# Design review: a minibinder against caffeine-induced death protein 2

The target is caffeine-induced death protein 2 from Mortierellaceae: MPAIAETTCYNLSKFRATMKSFRVLDDNIMLRLNETNTHAEAACASFFNELVAAYQKRDASIKFCLETMDKNIAVKKEKLYQDPDDYTLKDSIMTDESKRQIIANESVVEDIVRGRSLKAFQEKCALFDLPGDMQEFLDKRHG

The starting design is a helical minibinder of 81 residues: SMALKVEILYLAQASPRNLRKAVSLLRRYARRSGDPEMRRYMRRAERAYRRGEVALTLAYMWDVMEHLTDDQLEEIIRELQ

The two are predicted to dock like this:
Amino acid sequence: MPAIAETTCYNLSKFRATMKSFRVLDDNIMLRLNETNTHAEAACASFFNELVAAYQKRDASIKFCLETMDKNIAVKKEKLYQDPDDYTLKDSIMTDESKRQIIANESVVEDIVRGRSLKAFQEKCALFDLPGDMQEFLDKRHG
Amino acid sequence: SMALKVEILYLAQASPRNLRKAVSLLRRYARRSGDPEMRRYMRRAERAYRRGEVALTLAYMWDVMEHLTDDQLEEIIRELQ
């Protein structure tokens, strides 16, 4: 059950609005951290679980759109191979490839937003041990 | 705000001309700033830009934008539209 509908993948305005709705925690990160007792290990762990859930949802949404688009483009390319003079189909493929690139570019924005949120979280929850993969992610942003 | 910075990233990614213009606008703000951290990130953004490293350019541009007010970010958005 994807969190984003296939039709949304093809509507950039809806896609971006949906991703924004999944970033509410990140958008309000400092307010939320300031309301959290960051001296309490359980509170920091609970906050971290909310961040991970948000990241997983956004990652899965981007992946779903890219995989869906790649599948549909491949089907269209096979049809074009069988009927190479179908200019309507050719234009449709080019449009789909352009839309795919815009969705792929969302990963760049996601990496930046996530890095900001993880840094803010770690600064406030200083005693919380980040999983090694996320610590490595933060370390490379400071290079 | 984060939403304004995200919008600038979307606009900067829209075309090579928009990316160049975004880098140029941020350079102007960083040049006028007395903040050495902002200027350091701007130098990194420009180096990444000259190397054609778009993702890294955008990441350093974010760091520069962290030093800007919402009014300044809104001005950048208007210039890129």

The site centers on a hydrophobic strip of target residues V108, V109, I112 and V113, bordered by charged side chains. Binder helix 1 meets the site through M2, V6, L9 and Y10, and helix 4 through A55, L58, A59, W62 and E66.

All structures and binding effects here are computed predictions rather than measurements. Mutations are always in the binder, and each mutant is compared with the parent sequence, the best design up to that point.

## 1. Q13->L

Q13, on helix 1, grazes target N105, V108 and V109. Leucine gives a predicted gain and enters the parent sequence. L13 rests against target N105, although binder A55 and A59 lose their packing on the strip. A nonpolar side chain probably costs less to bury here than glutamine's amide.

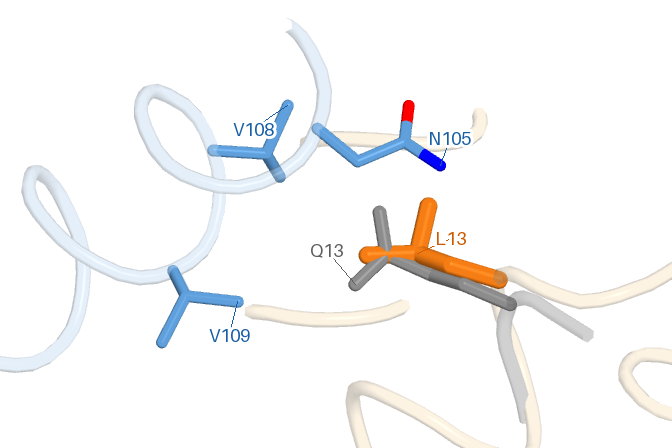
Q13->L near target N105, V108 and V109, with the old side chain gray, the new one orange and target residues blue. Here and below, any dashes link polar atoms that lie close in one sampled model; the text counts only contacts that most of the models share.

## 2. L58->M

L58, on helix 4, lightly contacts target V108 and I112. The methionine mutant ranks worse and is dropped. M58 does pack against target V108, so the contacts leave the loss unexplained; ordering a more flexible side chain may carry a cost.

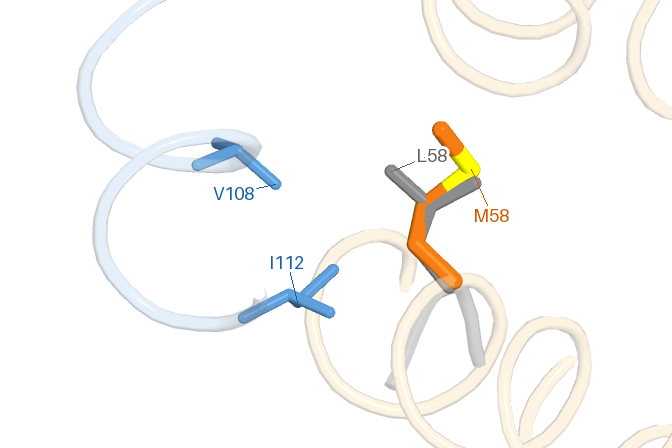
L58->M beside target V108 and I112.

## 3. L9->Y, Y10->F, L13->Q

On helix 1, L9 lies against target V109 and I112, and L13 against target N105. Y10 contacts target R16 and V109 and hydrogen-bonds to target E106. The predicted loss is large, and the mutant cannot be placed reliably. Tyrosine may crowd the strip, but the mutant also removes Y10's hydroxyl and reverses the favorable Q13->L.

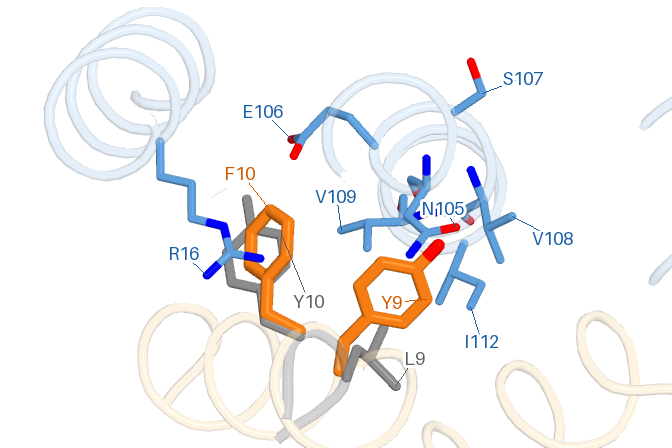
L9->Y and Y10->F overlaid on the parent's pose, near target R16, E106, V109 and I112.

## 4. M2->H, V6->F, L9->W

M2 touches target R23, D26, D27 and V113, while V6 and L9 share target V109 and L9 also meets I112. This mutant ranks far worse. No dependable binding geometry emerges, perhaps because three rings cannot fit where aliphatic side chains let helix 1 lie close.

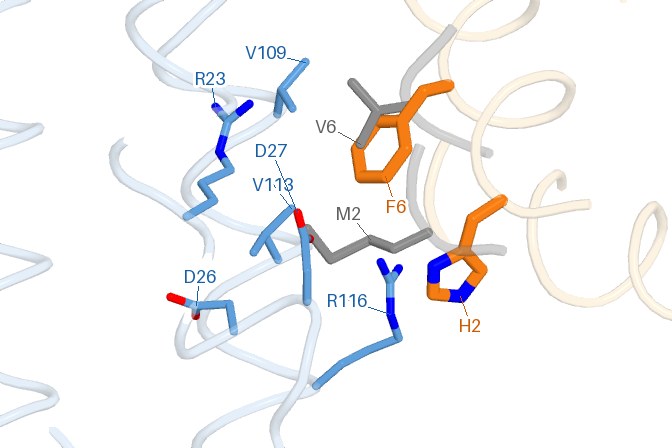
M2->H and V6->F with target R23, D26, D27, V109 and V113.

## 5. A59->E

A59, on helix 4, only just reaches target I112 and R141. The ranking is essentially unchanged, so the parent sequence keeps alanine. E59 leans on target I112 and forms a salt bridge with R141, but the cost of desolvating the charges may cancel the benefit.

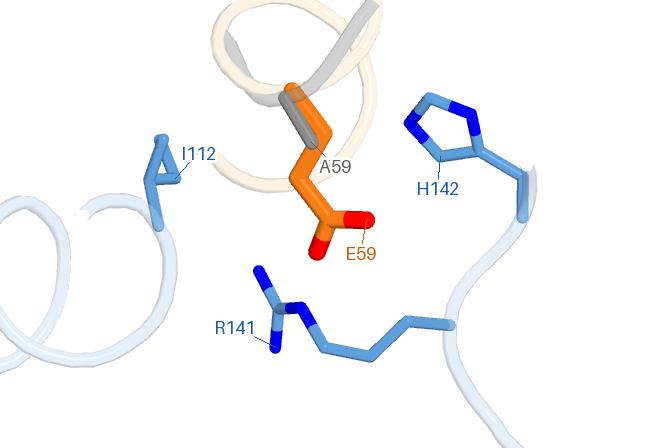
A59->E near target I112, R141 and H142.

## 6. Y10->R, A14->L, A59->E

Y10 hydrogen-bonds to target E106, A14 on the same helix has no steady partner, and A59 skims target I112 and R141. Together the mutations are predicted to stabilize the complex, and all three are carried forward.

R10 forms a salt bridge with target E106, despite the nearby positive charges of target R16 and R23. L14 reaches target I102, and E59 again pairs with target R141. Since A59->E is neutral alone, the helix 1 changes are the likelier source, though their shares cannot be separated.

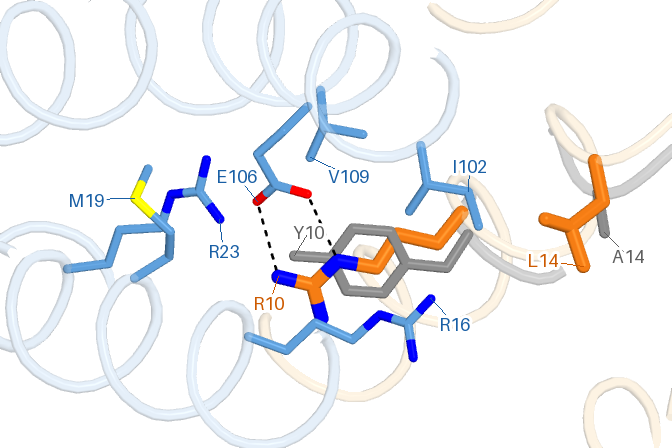
Y10->R and A14->L among target R16, R23, I102 and E106.

## 7. R10->A, L14->S, D63->N

R10 and helix 4's D63 form salt bridges with target E106 and R116 respectively, and L14 covers target I102. A large predicted loss follows. Both bridges vanish, though N63 hydrogen-bonds to target R116, and S14 hardly reaches the target. Binder M2, V6 and L9 also lose contacts, suggesting that helix 1 loosens.

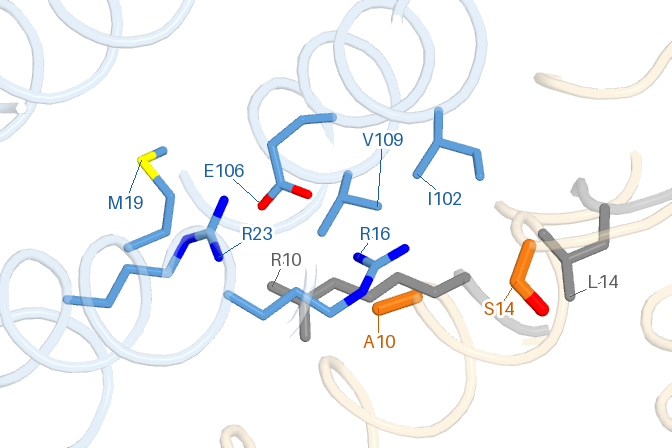
R10->A and L14->S with target R16, I102 and E106.

## 8. M2->N, L56->F, E59->W

M2 sits against target R23, D26, D27 and V113. On helix 4, L56 touches target H142, and E59 meets target I112 and R141. The mutant ranks better and becomes the parent sequence.

N2 hydrogen-bonds to target D27, and F56 lies on target K140 and R141. W59 spans target I112, G115, R116, F137 and R141, donating a hydrogen bond to the R141 backbone. The rings plausibly help by engaging the target's C-terminal region alongside the strip, although no mutation is tested alone here. L14 loses its contact with target I102.

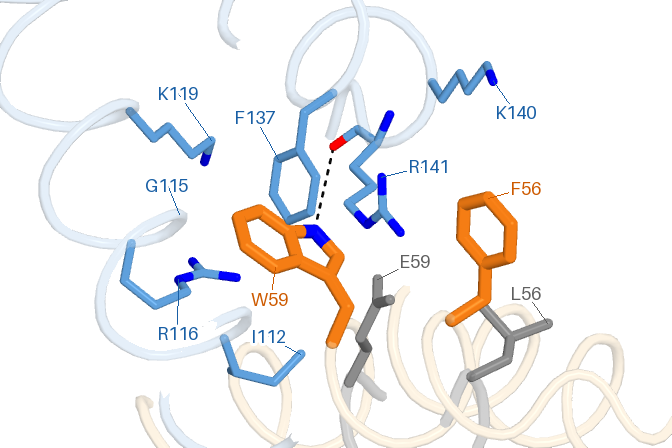
E59->W and L56->F among target I112, R116, F137, K140 and R141.

## 9. R44->T, W59->Y, Y60->H

R44, on helix 3, hydrogen-bonds to the backbone of target H142. W59 reaches from target I112 to F137, and Y60 brushes target K140 through H142. These mutations are predicted to destabilize the complex. Y59 finds hydrogen bonds to target G115 and H142 but misses F137, T44 disengages, and binder E66 loses its salt bridge to target R116. The new bonds apparently fail to compensate.

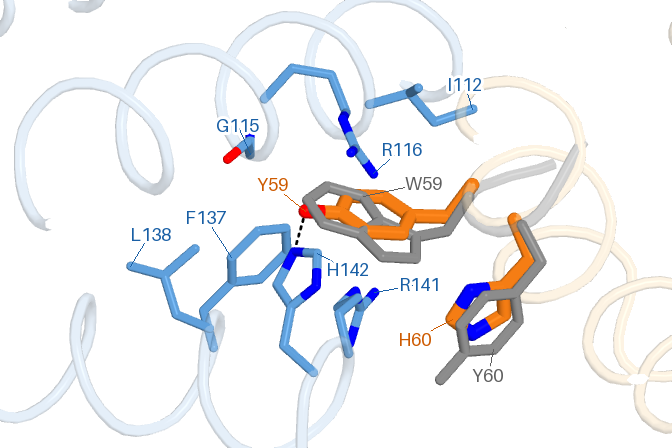
W59->Y and Y60->H near target G115, F137, R141 and H142.

## 10. F56->K

F56 rests on target K140 and R141. Lysine brings a predicted loss. K56 scarcely touches target K140, W59 loses target F137, and N2 loses its hydrogen bond. Lost ring packing is a likely cause, possibly compounded by charge repulsion.

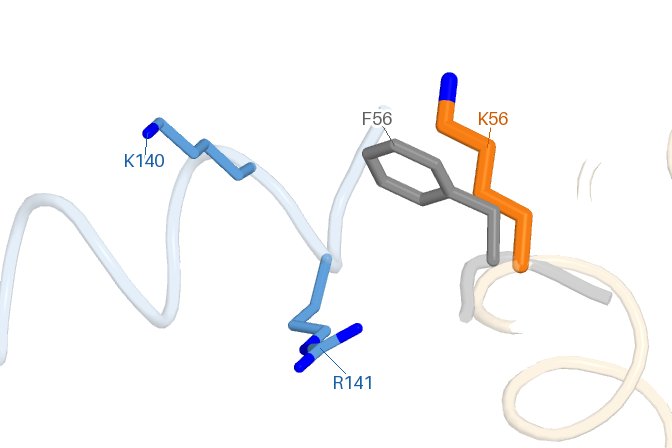
F56->K beside target K140 and R141.

## 11. A3->D, Y41->Q, Y60->R

A3, on helix 1, grazes target K20. Y41, on helix 3, hydrogen-bonds to the backbone of target G143, and Y60 skims target K140 through H142. The mutant ranks about level and is not retained. D3 pairs with target K20 but approaches the like charge of target D27, while Q41 and R60 bond to the target's C-terminal backbone. These polar contacts may merely replace bonds to water.

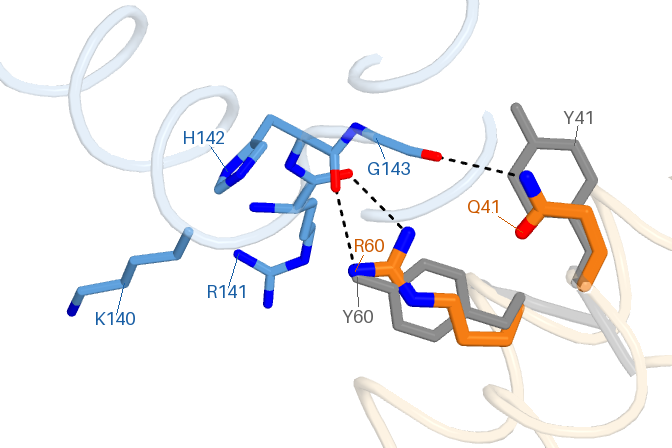
Y60->R and Y41->Q with target R141, H142 and G143.

## 12. A3->G

A3 makes only glancing contact with target K20. Glycine leaves predicted binding about the same, and alanine stays. G3 is equally peripheral, suggesting that the methyl group contributes little.

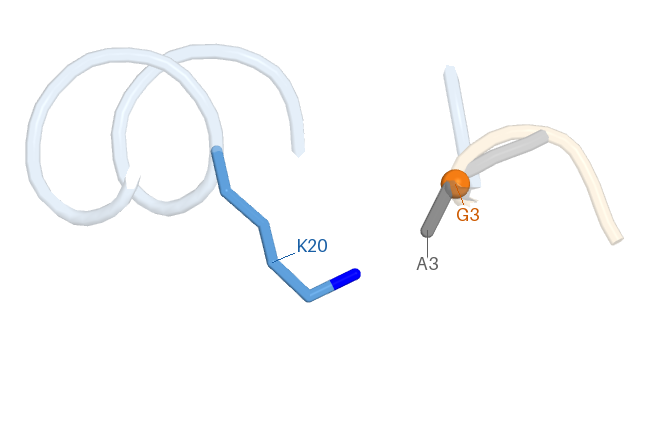
A3->G beside target K20.

## 13. F56->E

F56 lies along target K140 and R141. With glutamate, the design ranks worse. Despite its complementary charge, E56 finds no steady partner, and binder N2, W59 and E66 each lose an interaction. Since both charges fare worse than phenylalanine, this position probably depends on packing against the hydrocarbon stems of the target's basic residues.

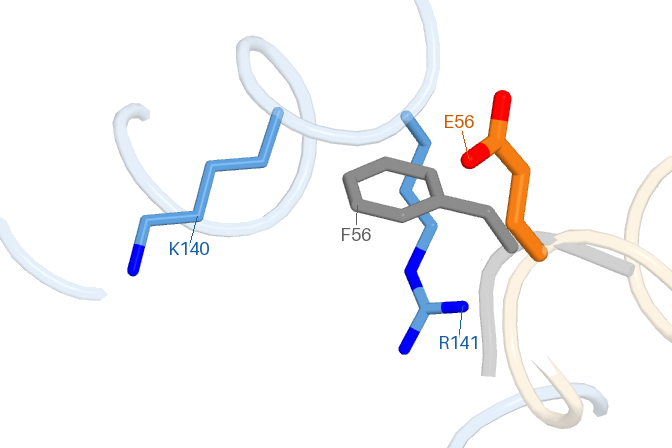
F56->E beside target K140 and R141.

## 14. R10->Y, F56->L, W59->E

R10 pairs with target E106, F56 covers target K140 and R141, and W59 spans target I112 to F137. Restoring earlier residues gives a predicted loss. Y10 barely reaches target E106 and L56 disengages. E59 forms salt bridges with target R116 and R141, but these seem insufficient to offset the lost packing and the lost bridges of binder R10 and E66.

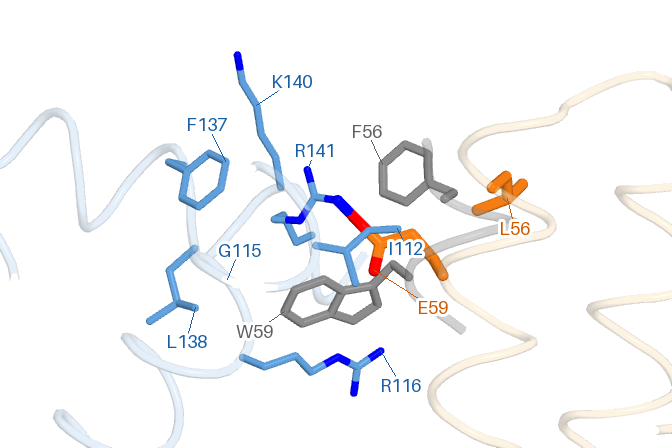
W59->E and F56->L near target I112, R116, F137 and R141.

## 15. R44->Q, L58->Y, Y60->Q

R44 bonds to the backbone of target H142, L58 contacts target I112, and Y60 brushes target K140 through H142. The combination ranks far worse. Q44 and Q60 have no steady contacts, Y58 only grazes the strip, and binder F56 loses its packing. The hold on the target's C-terminal region appears to weaken.

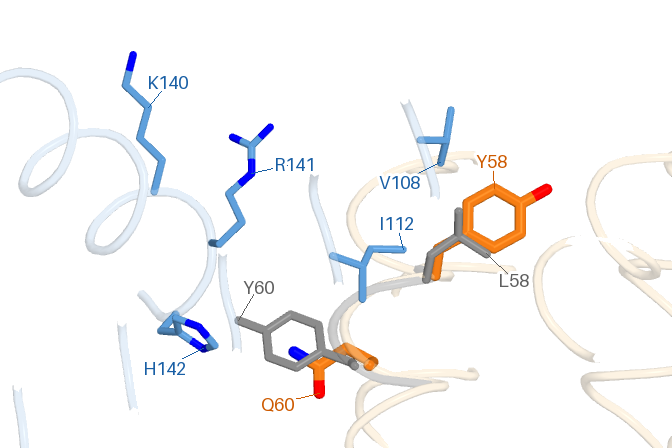
L58->Y and Y60->Q with target V108, I112, R141 and H142.

## 16. R10->L, L13->F, F56->W

R10 bridges to target E106, L13 contacts target N105 and V108, and F56 meets target K140 and R141. The mutant is predicted to destabilize the complex greatly. All three new residues still pack, but the salt bridge, the backbone hydrogen bond from position 13 to target N105 and the contact with target K140 disappear. Added hydrophobic bulk seems a poor substitute for that fit.

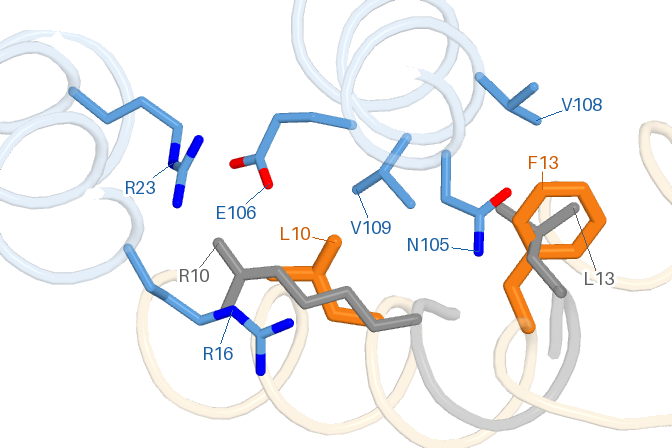
R10->L and L13->F among target R16, N105, E106 and V108.

## 17. V6->Y, R10->H, L13->Q

Along helix 1, V6 touches target V109, R10 pairs with target E106, and L13 rests on target N105 and V108. The result is a large predicted loss. Y6 gains target D27 and V113, but H10 offers a hydrogen bond in place of the salt bridge, and Q13 loses target V108. Distant F56 also loses its packing, so the binder may shift. Glutamine, already less favorable at 13 on its own, probably contributes.

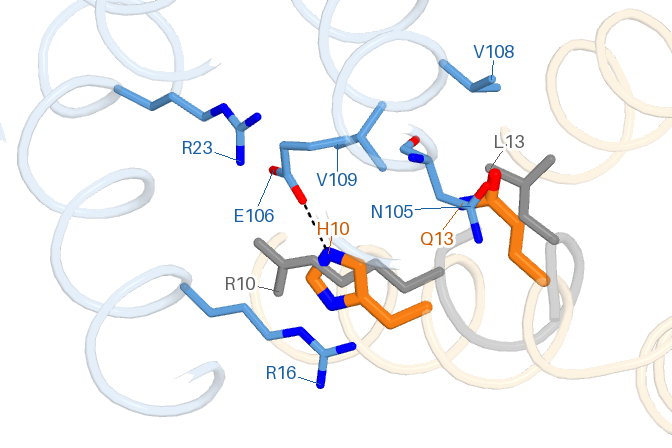
R10->H and L13->Q near target R16, N105, E106 and V108.

## 18. V6->L, F56->W, D63->L

V6 contacts target V109, F56 covers target K140 and R141, and D63 pairs with target R116. This design ranks far worse. Its placement is too uncertain to assign contacts; crowding by two larger side chains and removal of the acid are both plausible causes.

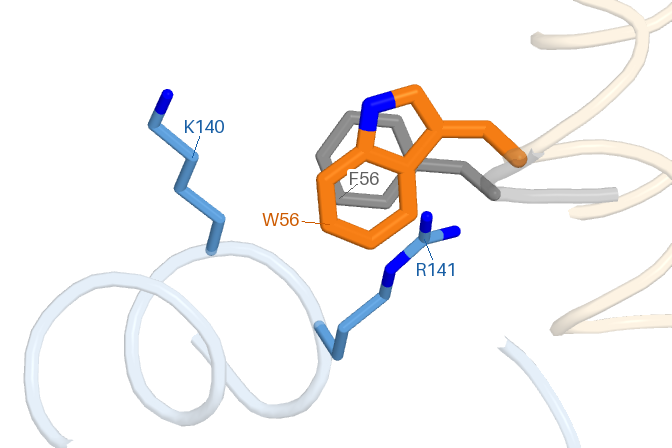
F56->W with target K140 and R141.

## 19. N2->F, L13->A, E66->R

N2 hydrogen-bonds to target D27, L13 meets target N105 and V108, and E66 on helix 4 pairs with target R116. The mutations produce a predicted loss. F2 spreads over a broad patch including target D27, I29 and V113, but A13 gives up side-chain packing and R66 puts a positive charge beside target R116. Those costs may outweigh any benefit from the ring.

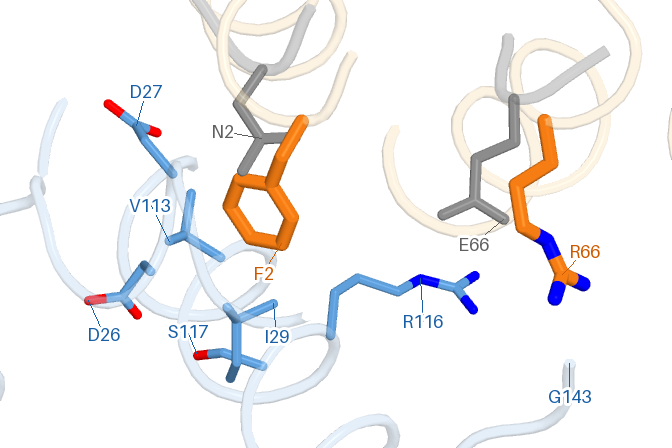
N2->F and E66->R among target D27, I29, V113 and R116.

## What the predictions favor

The best design is mutant 8, which ranks far better than the start and has a confidently predicted interface: SNALKVEILRLALLSPRNLRKAVSLLRRYARRSGDPEMRRYMRRAERAYRRGEVAFTLWYMWDVMEHLTDDQLEEIIRELQ

Relative to the start, it carries M2->N, Y10->R, Q13->L, A14->L, L56->F and A59->W.

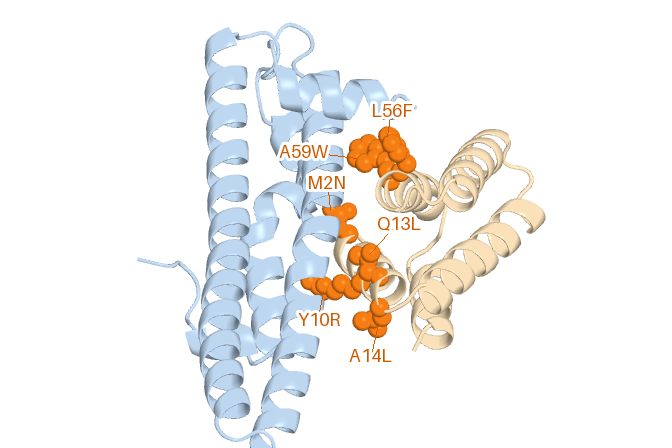
The final complex, with the target pale blue, the binder pale orange and side chains that differ from the start as orange spheres.

Along the target's hydrophobic strip, the predictions favor moderately sized aliphatic side chains at binder V6, L9, L13 and L58, beside W62, which is never varied. Single mutations support leucine over glutamine at 13 and over methionine at 58. Every mutant with a ring at one of these four positions ranks far worse, although each carries other mutations too.

Toward the target's C-terminus, they favor aromatic packing: phenylalanine at 56 against target K140 and R141, and tryptophan at 59 between target I112 and F137. Charge of either sign at 56 is disfavored. Binder Y41 and R44 add hydrogen bonds to the target's terminal backbone.

Around the edge, the favored pattern is a hydrogen-bond donor at 2 for target D27, arginine at 10 for target E106, and acids at 63 and 66 for target R116, all inferred from combined mutations. Mutants that replace these salt-bridging residues rank worse, yet new bridges from positions 3 and 59 bring no evident gain. The predictions therefore favor preserving this fit over adding bulk or charge simply to make more contacts.